Reshaping a minibinder against the ribosomal silencing factor RsfS

A tryptophan on a β-strand is the landmark of this site on RsfS, a ribosomal silencing factor from Gammaproteobacteria. Nearby lie helical tyrosines and leucines, acidic strand residues and a loop bearing serine and threonine. The binder has 81 residues and meets this surface with its first two helices. All structures and changes in binding described here are computed, and none is measured.

Target sequence: MNIEKSIDTILKVLEDNKALDVIVFEVSKLTSISDYMIIASGRSSRQVNSISEKVTEAAKENGLVLLGTEGKKEGDWVLVDLGDIIVHIMHPDTREYYQLEKLWSSVTIEAEQAEKAEQGQ

Starting binder, the first working design: MSEEEERYLRLAIVLARIYGKKLKRKLAKGEFSPEEVKKELAKIIIILAKLIEEEGDSEDAKEVIKKLKKIAKEVIKEILS

Predicted structure:
């Protein structure tokens, strides 16, 4: 399954399970950890965990790589590692506190403008 | 330290720990070298430093960036140990 179809599969799962404020970031120019990061919210720790389980189930059903999950015990920030895609499912309070999407959106704009041969630090 | 600076430091710690598990896994499988682990964590620090400079005072930003670099060194040591 190609990456675009994989993303569409995950977005469908998030929509069907009432995830809030879904955003997709392409991060391959910024990091080698993954190619895409998807950020979404659940209204409670229970819903955050439920959405994460549905994502892992859909990944298995569609032949996506599933490398692991983190954060299910607390349920305020669950990470699902699908290899080339990382899915972040967060309680809205935790998401607003950390402003994770600001991190990726700001650097994506800067990376497009200046990254080519630039040294780090 | 302001609340915004403290938030960026806490975010750096959380991201390093979450992505640290993925980096440690890649290191153990031979997919990443120790240098590639260091490079990926340095990229996160550079991103945070730029955000801090855009939103904070220049004097406070330098001190927070020093703290971020110290945190990154500690996280690298944990991943590689």
């Amino acid at each position: 399954m190609n990456i675009e179809k994989s993303i569409d599969t995950i977005l469908k799962v998030l929509e069907d399970n009432k995830a809030l404020d879904v955003i997709v970031f392409e991060v391959s120019k910024l990091t080698s950890i993954s190619d895409y990061m998807i950020i979404a919210s659940g209204r409670s720790s229970r819903q955050v965990n439920s959405i994460s389980e549905k994502v892992t189930e859909a990944a298995k059903e569609n032949g996506l790589v599933l490398l692991g999950t983190e954060g299910k015990k607390e349920g305020d920030w669950v990470l699902v590692d699908l290899g080339d895609i990382i899915v972040h499912i967060m309680h809205p309070d935790t998401r607003e506190y950390y402003q994770l999407e600001k991190l990726w959106s700001s650097v994506t704009i800067e990376a497009e403008q200046a990254e080519k041969a630039e040294q780090g630090q | 330290m302001s609340e915004e600076e403290e938030r960026y430091l806490r975010l750096a710690i959380v991201l390093a720990r979450i992505y640290g598990k993925k980096l440690k896994r890649k290191l153990a499988k031979g997919e990443f070298s120790p240098e590639e682990v260091k490079k990926e964590l340095a990229k996160i620090i550079i991103i945070l430093a730029k955000l801090i400079e855009e939103e904070g005072d220049s004097e406070d930003a330098k001190e927070v960036i020093k703290k971020l670099k110290k945190i990154a060194k500690e996280v690298i040591k944990e991943i590689l140990s």

The first variant combines Val14Pro and Leu15Lys in the binder's first helix. Val14 rests on the target's Trp77 and Tyr98, and Leu15 on Trp77 and Leu100. Taken together, the swaps appear to disfavor predicted binding, and both are dropped. No reliable pose emerges. Proline could distort the helix and lysine could put a charge into a hydrophobic patch, but their effects cannot be separated.

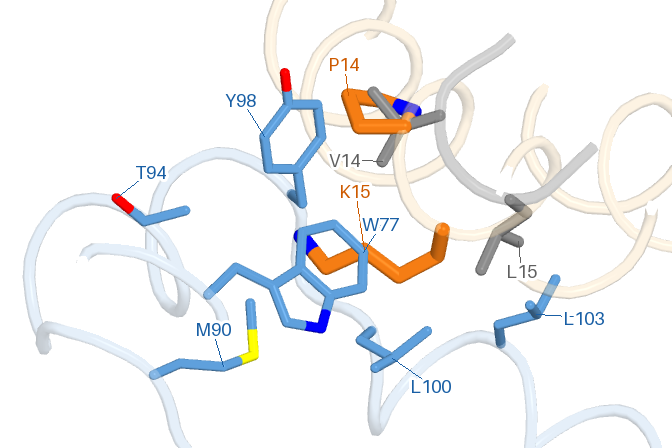
Val14Pro and Leu15Lys laid onto the earlier pose near target Trp77, Tyr98 and Leu100, with old side chains gray, new ones orange and target residues blue. Dashes in these pictures mark polar contacts in a single prediction; the discussion ignores those that don't recur across predictions.

Glu40His alters a second-helix glutamate that hydrogen-bonds to the target's loop residues Thr31 and Ser32, including the Ser32 backbone. With histidine in place, predicted binding falls, so Glu40 stays. Again the pose is uncertain. A neutral ring probably cannot reproduce the way this carboxylate accepts hydrogen bonds.

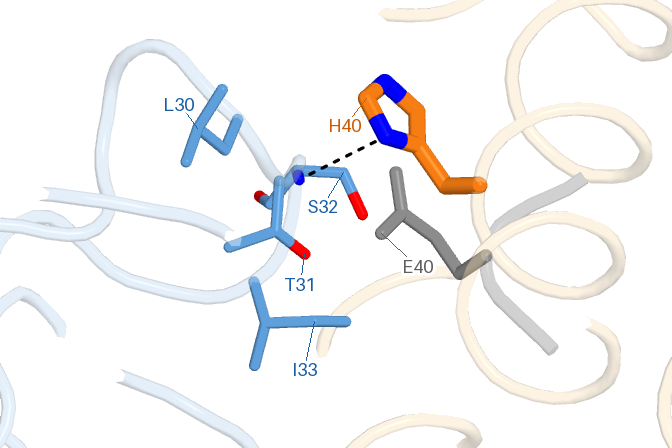
Glu40His beside target Thr31 and Ser32.

Next come Arg10Asp and Val14Ala, both in the first helix. Arg10 hydrogen-bonds to the target's Tyr97, while Val14 lies against Trp77 and Tyr98. If you make both swaps, predicted binding goes up, and they enter the working design. Both new residues keep the old partners, and the binder's Arg7 gains a hydrogen bond to target Gln99. Shorter side chains may let the helix settle more comfortably, though neither can claim the credit alone.

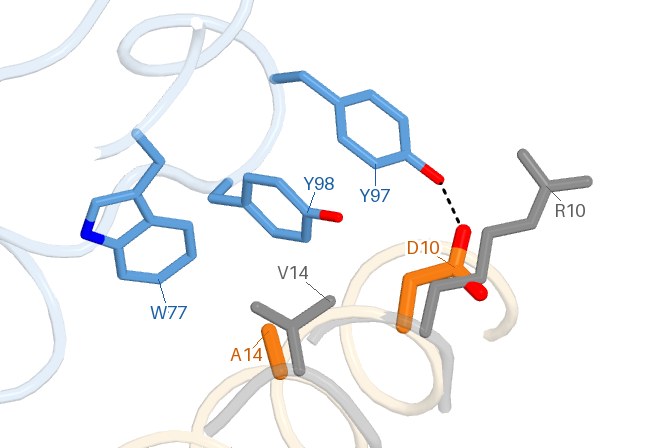
Arg10Asp and Val14Ala with target Trp77, Tyr97 and Tyr98.

Leu11Phe enlarges a first-helix residue that now leans on the target's Tyr98. Introducing it decreases the predicted affinity, and leucine is kept. The phenylalanine actually touches more of the target, adding Trp77, Leu100 and Leu103. Perhaps the rigid ring crowds a space that suits leucine.

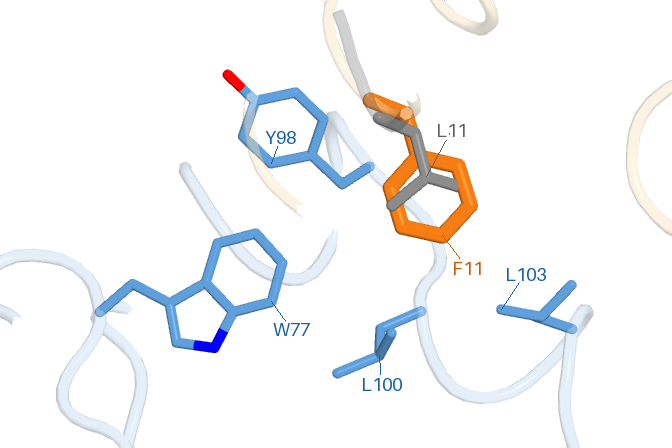
Leu11Phe among target Trp77, Tyr98, Leu100 and Leu103.

Ala16Met and Leu23Ile also fall in the first helix, where Ala16 has no lasting target contact and Leu23 just grazes the target's Ile33. As a pair, they appear binding-neutral in the prediction and are not retained. Ile23 sits more firmly against Ile33, while Met16 finds no partner. That extra contact seems to count for little.

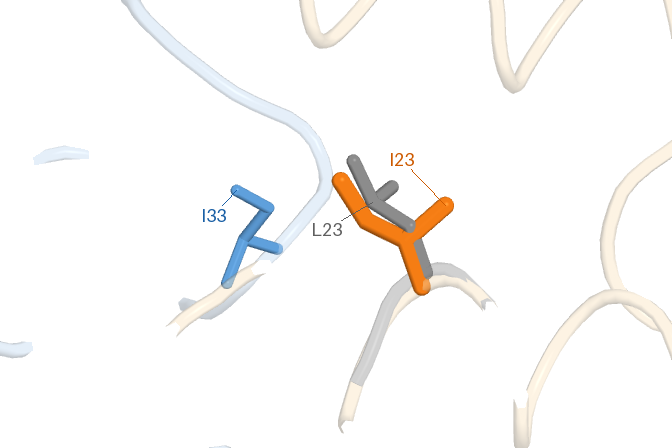
Leu23Ile next to target Ile33.

Ile47Leu changes a second-helix residue that meets the target's Leu103 and Val107. With it in place, computed binding stays about level, and the working design is unchanged. Leucine keeps Leu103 and trades Val107 for Leu30, which looks like an even exchange of hydrophobic surface.

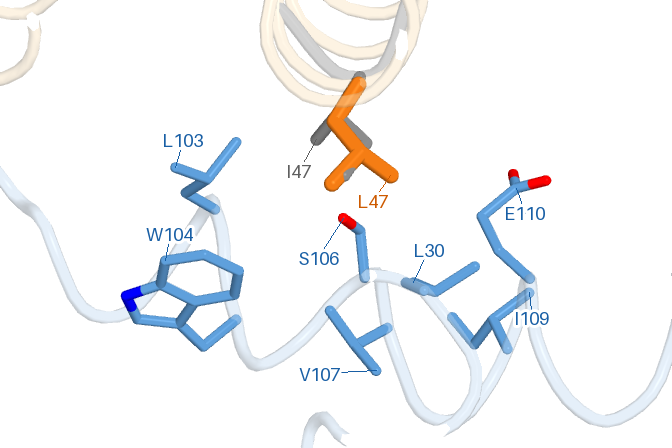
Ile47Leu with target Leu30, Leu103 and Val107.

Lys22Tyr replaces a well-connected lysine in the first helix. It forms a salt bridge with the target's Asp81, hydrogen-bonds to the backbone of Ile33 and Gly83, and lies along Ile33 and Ile86. If you make this swap, predicted binding goes down, so Lys22 remains. Tyrosine still touches Ile33 and Asp81, but the salt bridge and hydrogen bonds are gone, which probably explains the loss.

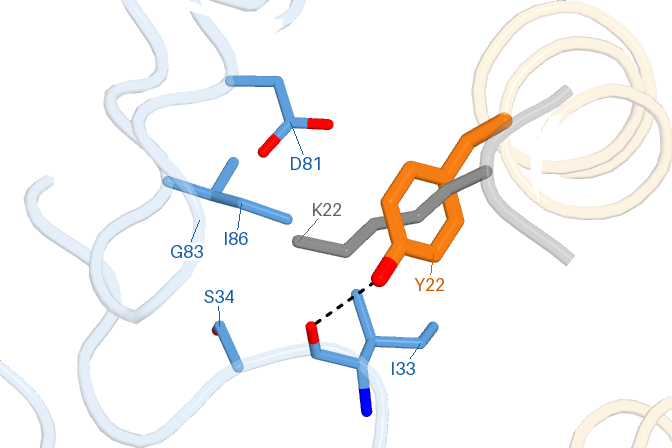
Lys22Tyr near target Ile33, Asp81, Gly83 and Ile86.

The next variant pairs Tyr8Leu with Ile18Leu in the first helix. Tyr8 makes no stable target contact, and Ile18 covers the strand residues Trp77 and Leu79. Introducing the pair increases the predicted affinity, and both are carried forward. Leu18 keeps those partners and also reaches Glu70, while Leu8 stays off the target. A better fit at 18 is plausible, as is leucine's liking for helices, but some contacts elsewhere lapse and the cause is not isolated.

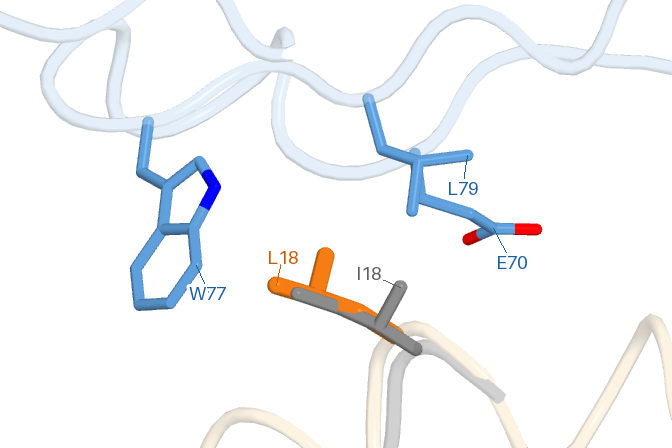
Ile18Leu over target Glu70, Trp77 and Leu79.

Leu15Gln puts an amide where the binder's first helix contacts the target's Trp77. Taken on its own, it appears to disfavor predicted binding and is set aside. Glutamine leaves Trp77 and only brushes Leu100, Leu103 and Trp104. As the earlier lysine hinted, this nonpolar neighborhood probably has little to offer a polar group.

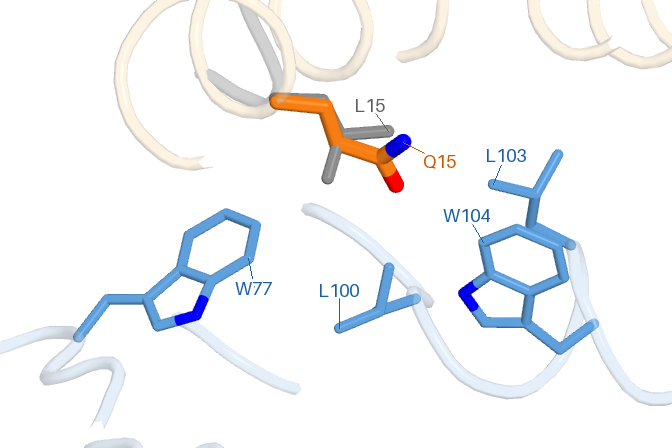
Leu15Gln among target Trp77, Leu100, Leu103 and Trp104.

Lys22Arg and Glu40Asp each preserve a charge: the first-helix lysine that pairs with target Asp81, and the second-helix glutamate that holds Thr31 and Ser32. With both in place, predicted binding falls sharply, and neither is kept. Arg22 retains all the lysine's contacts, and Asp40 keeps the hydrogen bonds while losing its packing against Thr31. The contacts do not explain so large a drop. Side-chain length or shape may matter at either position.

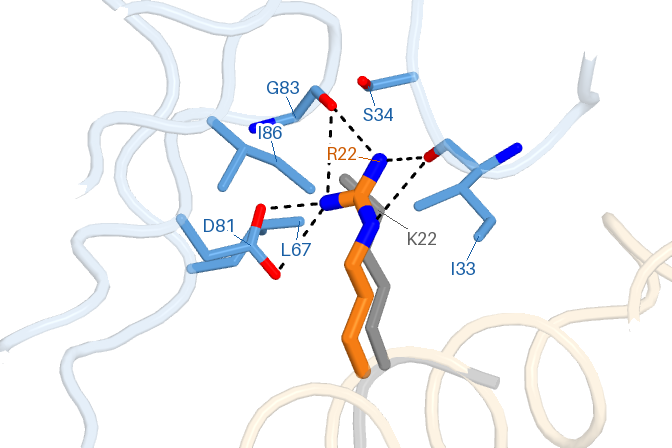
Lys22Arg with target Ile33, Asp81, Gly83 and Ile86.

Arg17His and Phe32Tyr come next. Arg17, in the first helix, forms a salt bridge with the target's Glu74, and Phe32, in the binder's following loop, rests on the target's Ser32. If you make both, predicted binding stays roughly put, and the pair is left behind. His17 loses the salt bridge, while Tyr32 hydrogen-bonds to Ser32 and its backbone. The changes may cancel, or both may be minor.

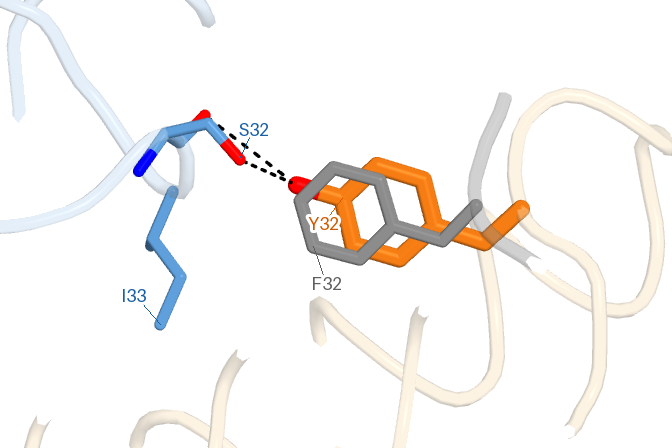
Binder Phe32Tyr beside target Ser32 and Ile33.

Lys21Val is then tried with Ile47Leu. Lys21, in the first helix, forms a salt bridge with the target's Glu70, and Ile47, in the second, now touches Leu103. Introducing the two increases the predicted affinity, and both join the working design. Val21 still contacts Glu70, so the salt bridge seems dispensable. Leu47 reaches Leu30, Leu103 and Trp104, and the binder's Leu15 and Leu51 regain Leu100 and Leu103, respectively. Ile47Leu alone was neutral in an earlier background, which points toward Val21 or the combination without settling the matter.

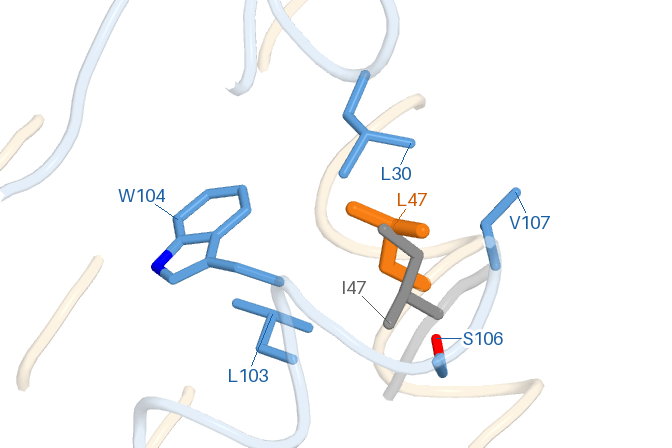
Ile47Leu with target Leu30, Leu103 and Trp104.

Lys69Glu reverses a charge in the binder's third helix, at a position with no regular target contact. By itself, it appears binding-neutral in the model and is not adopted. The glutamate finds no partner either, so the charge is presumably too remote to matter.

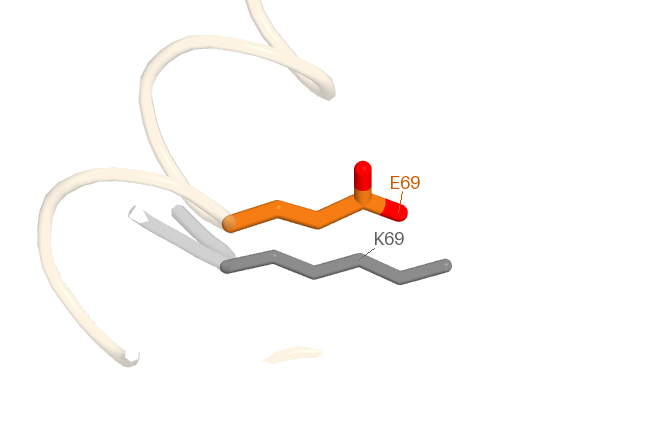
Lys69Glu, with no target residue close enough to draw.

Ser58Pro lies in the binder's loop after the second helix, where serine is clear of the target. With proline in place, predicted binding rises, and the swap is kept. Proline makes no target contact, but the binder's Glu54 no longer sits close to the like-charged target Glu110. That relief, or a stiffer loop, could account for the gain.

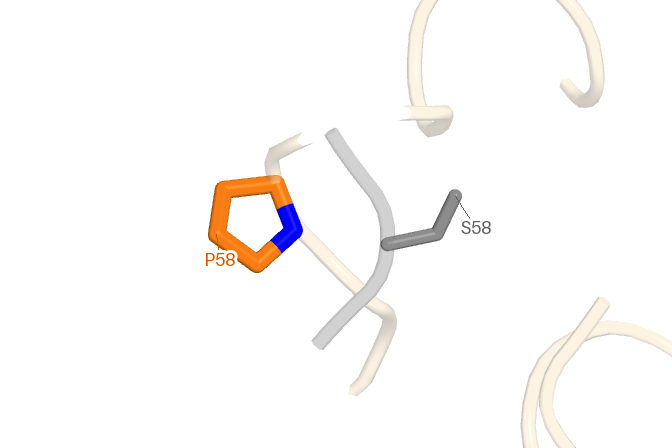
Ser58Pro, with no target residue within drawing range.

Leu41Val trims a second-helix residue that has no steady partner on the target. If you make it, predicted binding goes up, and valine enters the working design. It does not engage the target either, so the contacts offer no explanation. An adjustment in the binder's own packing is one possibility.

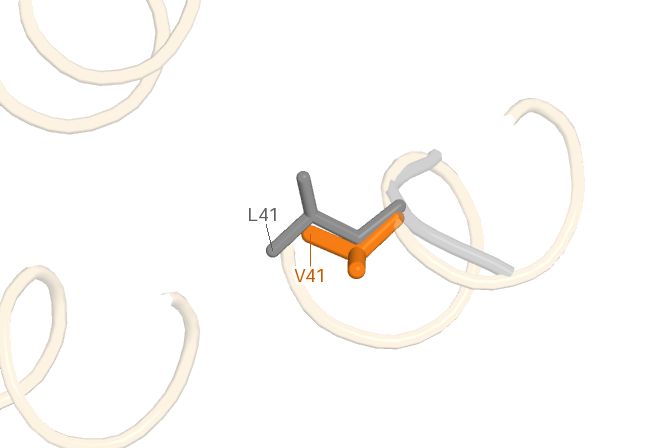
Leu41Val, with the old binder laid onto the new pose and no target residue near enough to show.

Glu6Gln alters a first-helix residue that skims the target's Tyr97, and Ile52Ala a second-helix residue away from the interface. Introducing them leaves the predicted affinity essentially unchanged, and neither is carried on. Gln6 touches Tyr97 just as lightly, and Ala52 stays off the target, consistent with both positions being peripheral.

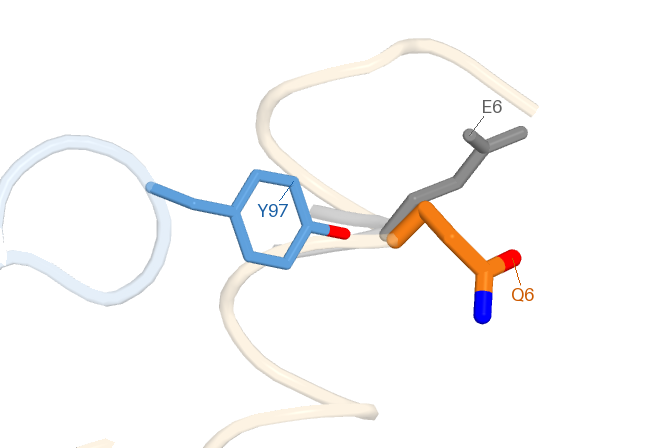
Glu6Gln near target Tyr97.

Arg7Thr and Val21His both lie in the first helix. Arg7 stretches along the target's Tyr97, Tyr98 and Gln99 and hydrogen-bonds to the Tyr98 backbone, albeit near the positive Lys102. Val21 touches Glu70. Taken together, the swaps appear to strongly disfavor predicted binding, and both are discarded. Thr7 keeps the tyrosines but loses Gln99 and the hydrogen bond, while His21 still meets Glu70. The arginine's lost reach is a likely cause, though histidine may contribute.

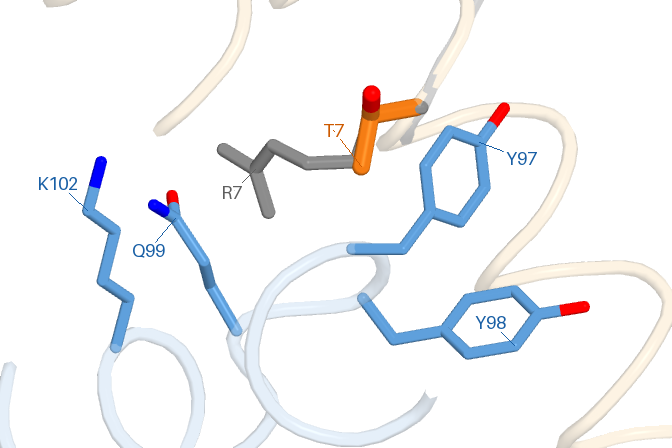
Arg7Thr with target Tyr97, Tyr98, Gln99 and Lys102.

Asp10Gln and Leu11Trp change first-helix neighbors. Asp10 hydrogen-bonds to the target's Tyr97, and Leu11 nestles against Trp77 and Tyr98. With both in place, predicted binding falls steeply, and the working design stands. Gln10 loses the hydrogen bond. Trp11 gains one to the Tyr98 backbone and reaches Leu100 and Leu103, but leaves Trp77, while the binder's Leu15 loses both Trp77 and Leu100. As with phenylalanine, a large ring at 11 may crowd the site, although the swap at 10 could share the blame.

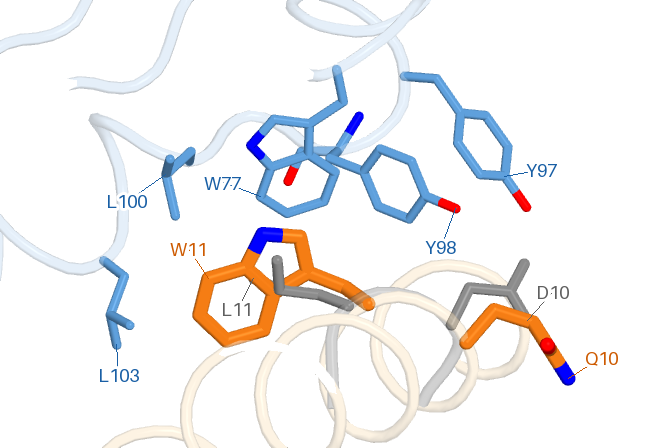
Asp10Gln and Leu11Trp among target Trp77, Tyr97, Tyr98, Leu100 and Leu103.

The best design overall carries Tyr8Leu, Arg10Asp, Val14Ala, Ile18Leu, Lys21Val, Leu41Val, Ile47Leu and Ser58Pro. It is predicted to bind far better than the starting binder, with a confidently modelled interface.

Final sequence: MSEEEERLLDLAIALARLYGVKLKRKLAKGEFSPEEVKKEVAKIIILLAKLIEEEGDPEDAKEVIKKLKKIAKEVIKEILS

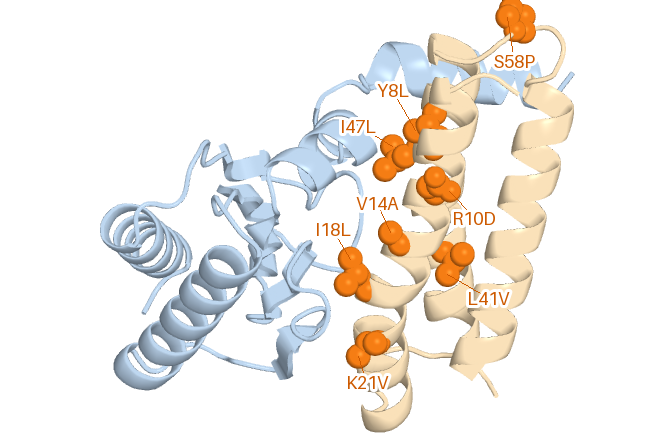
The final complex, with the target pale blue, the binder pale orange and side chains that differ from the start shown as orange spheres.

The predictions favor modestly sized aliphatic side chains over the target's Trp77, Leu79, Tyr98 and Leu100: leucine at binder positions 11, 15 and 18, and alanine at 14. The binder's Leu47, Leu48 and Leu51 cover the target's Leu103. Its Tyr19, never varied, hydrogen-bonds to target His88.

Around that core, they favor specific polar partners: the binder's Arg7 for the Tyr98 backbone, Asp10 for Tyr97, Lys22 for Asp81 and the nearby backbone, and Glu40 for Thr31 and Ser32. Position 21 needs no charge, and Val41 and Pro58 help in the model without touching the target. The predictions argue against aromatic rings at 11, polar groups at 15, tyrosine at 22 and histidine at 40. Less certainly, since these came in pairs, they also argue against proline at 14, a shorter side chain at 7, and even charge-preserving swaps at 22 and 40.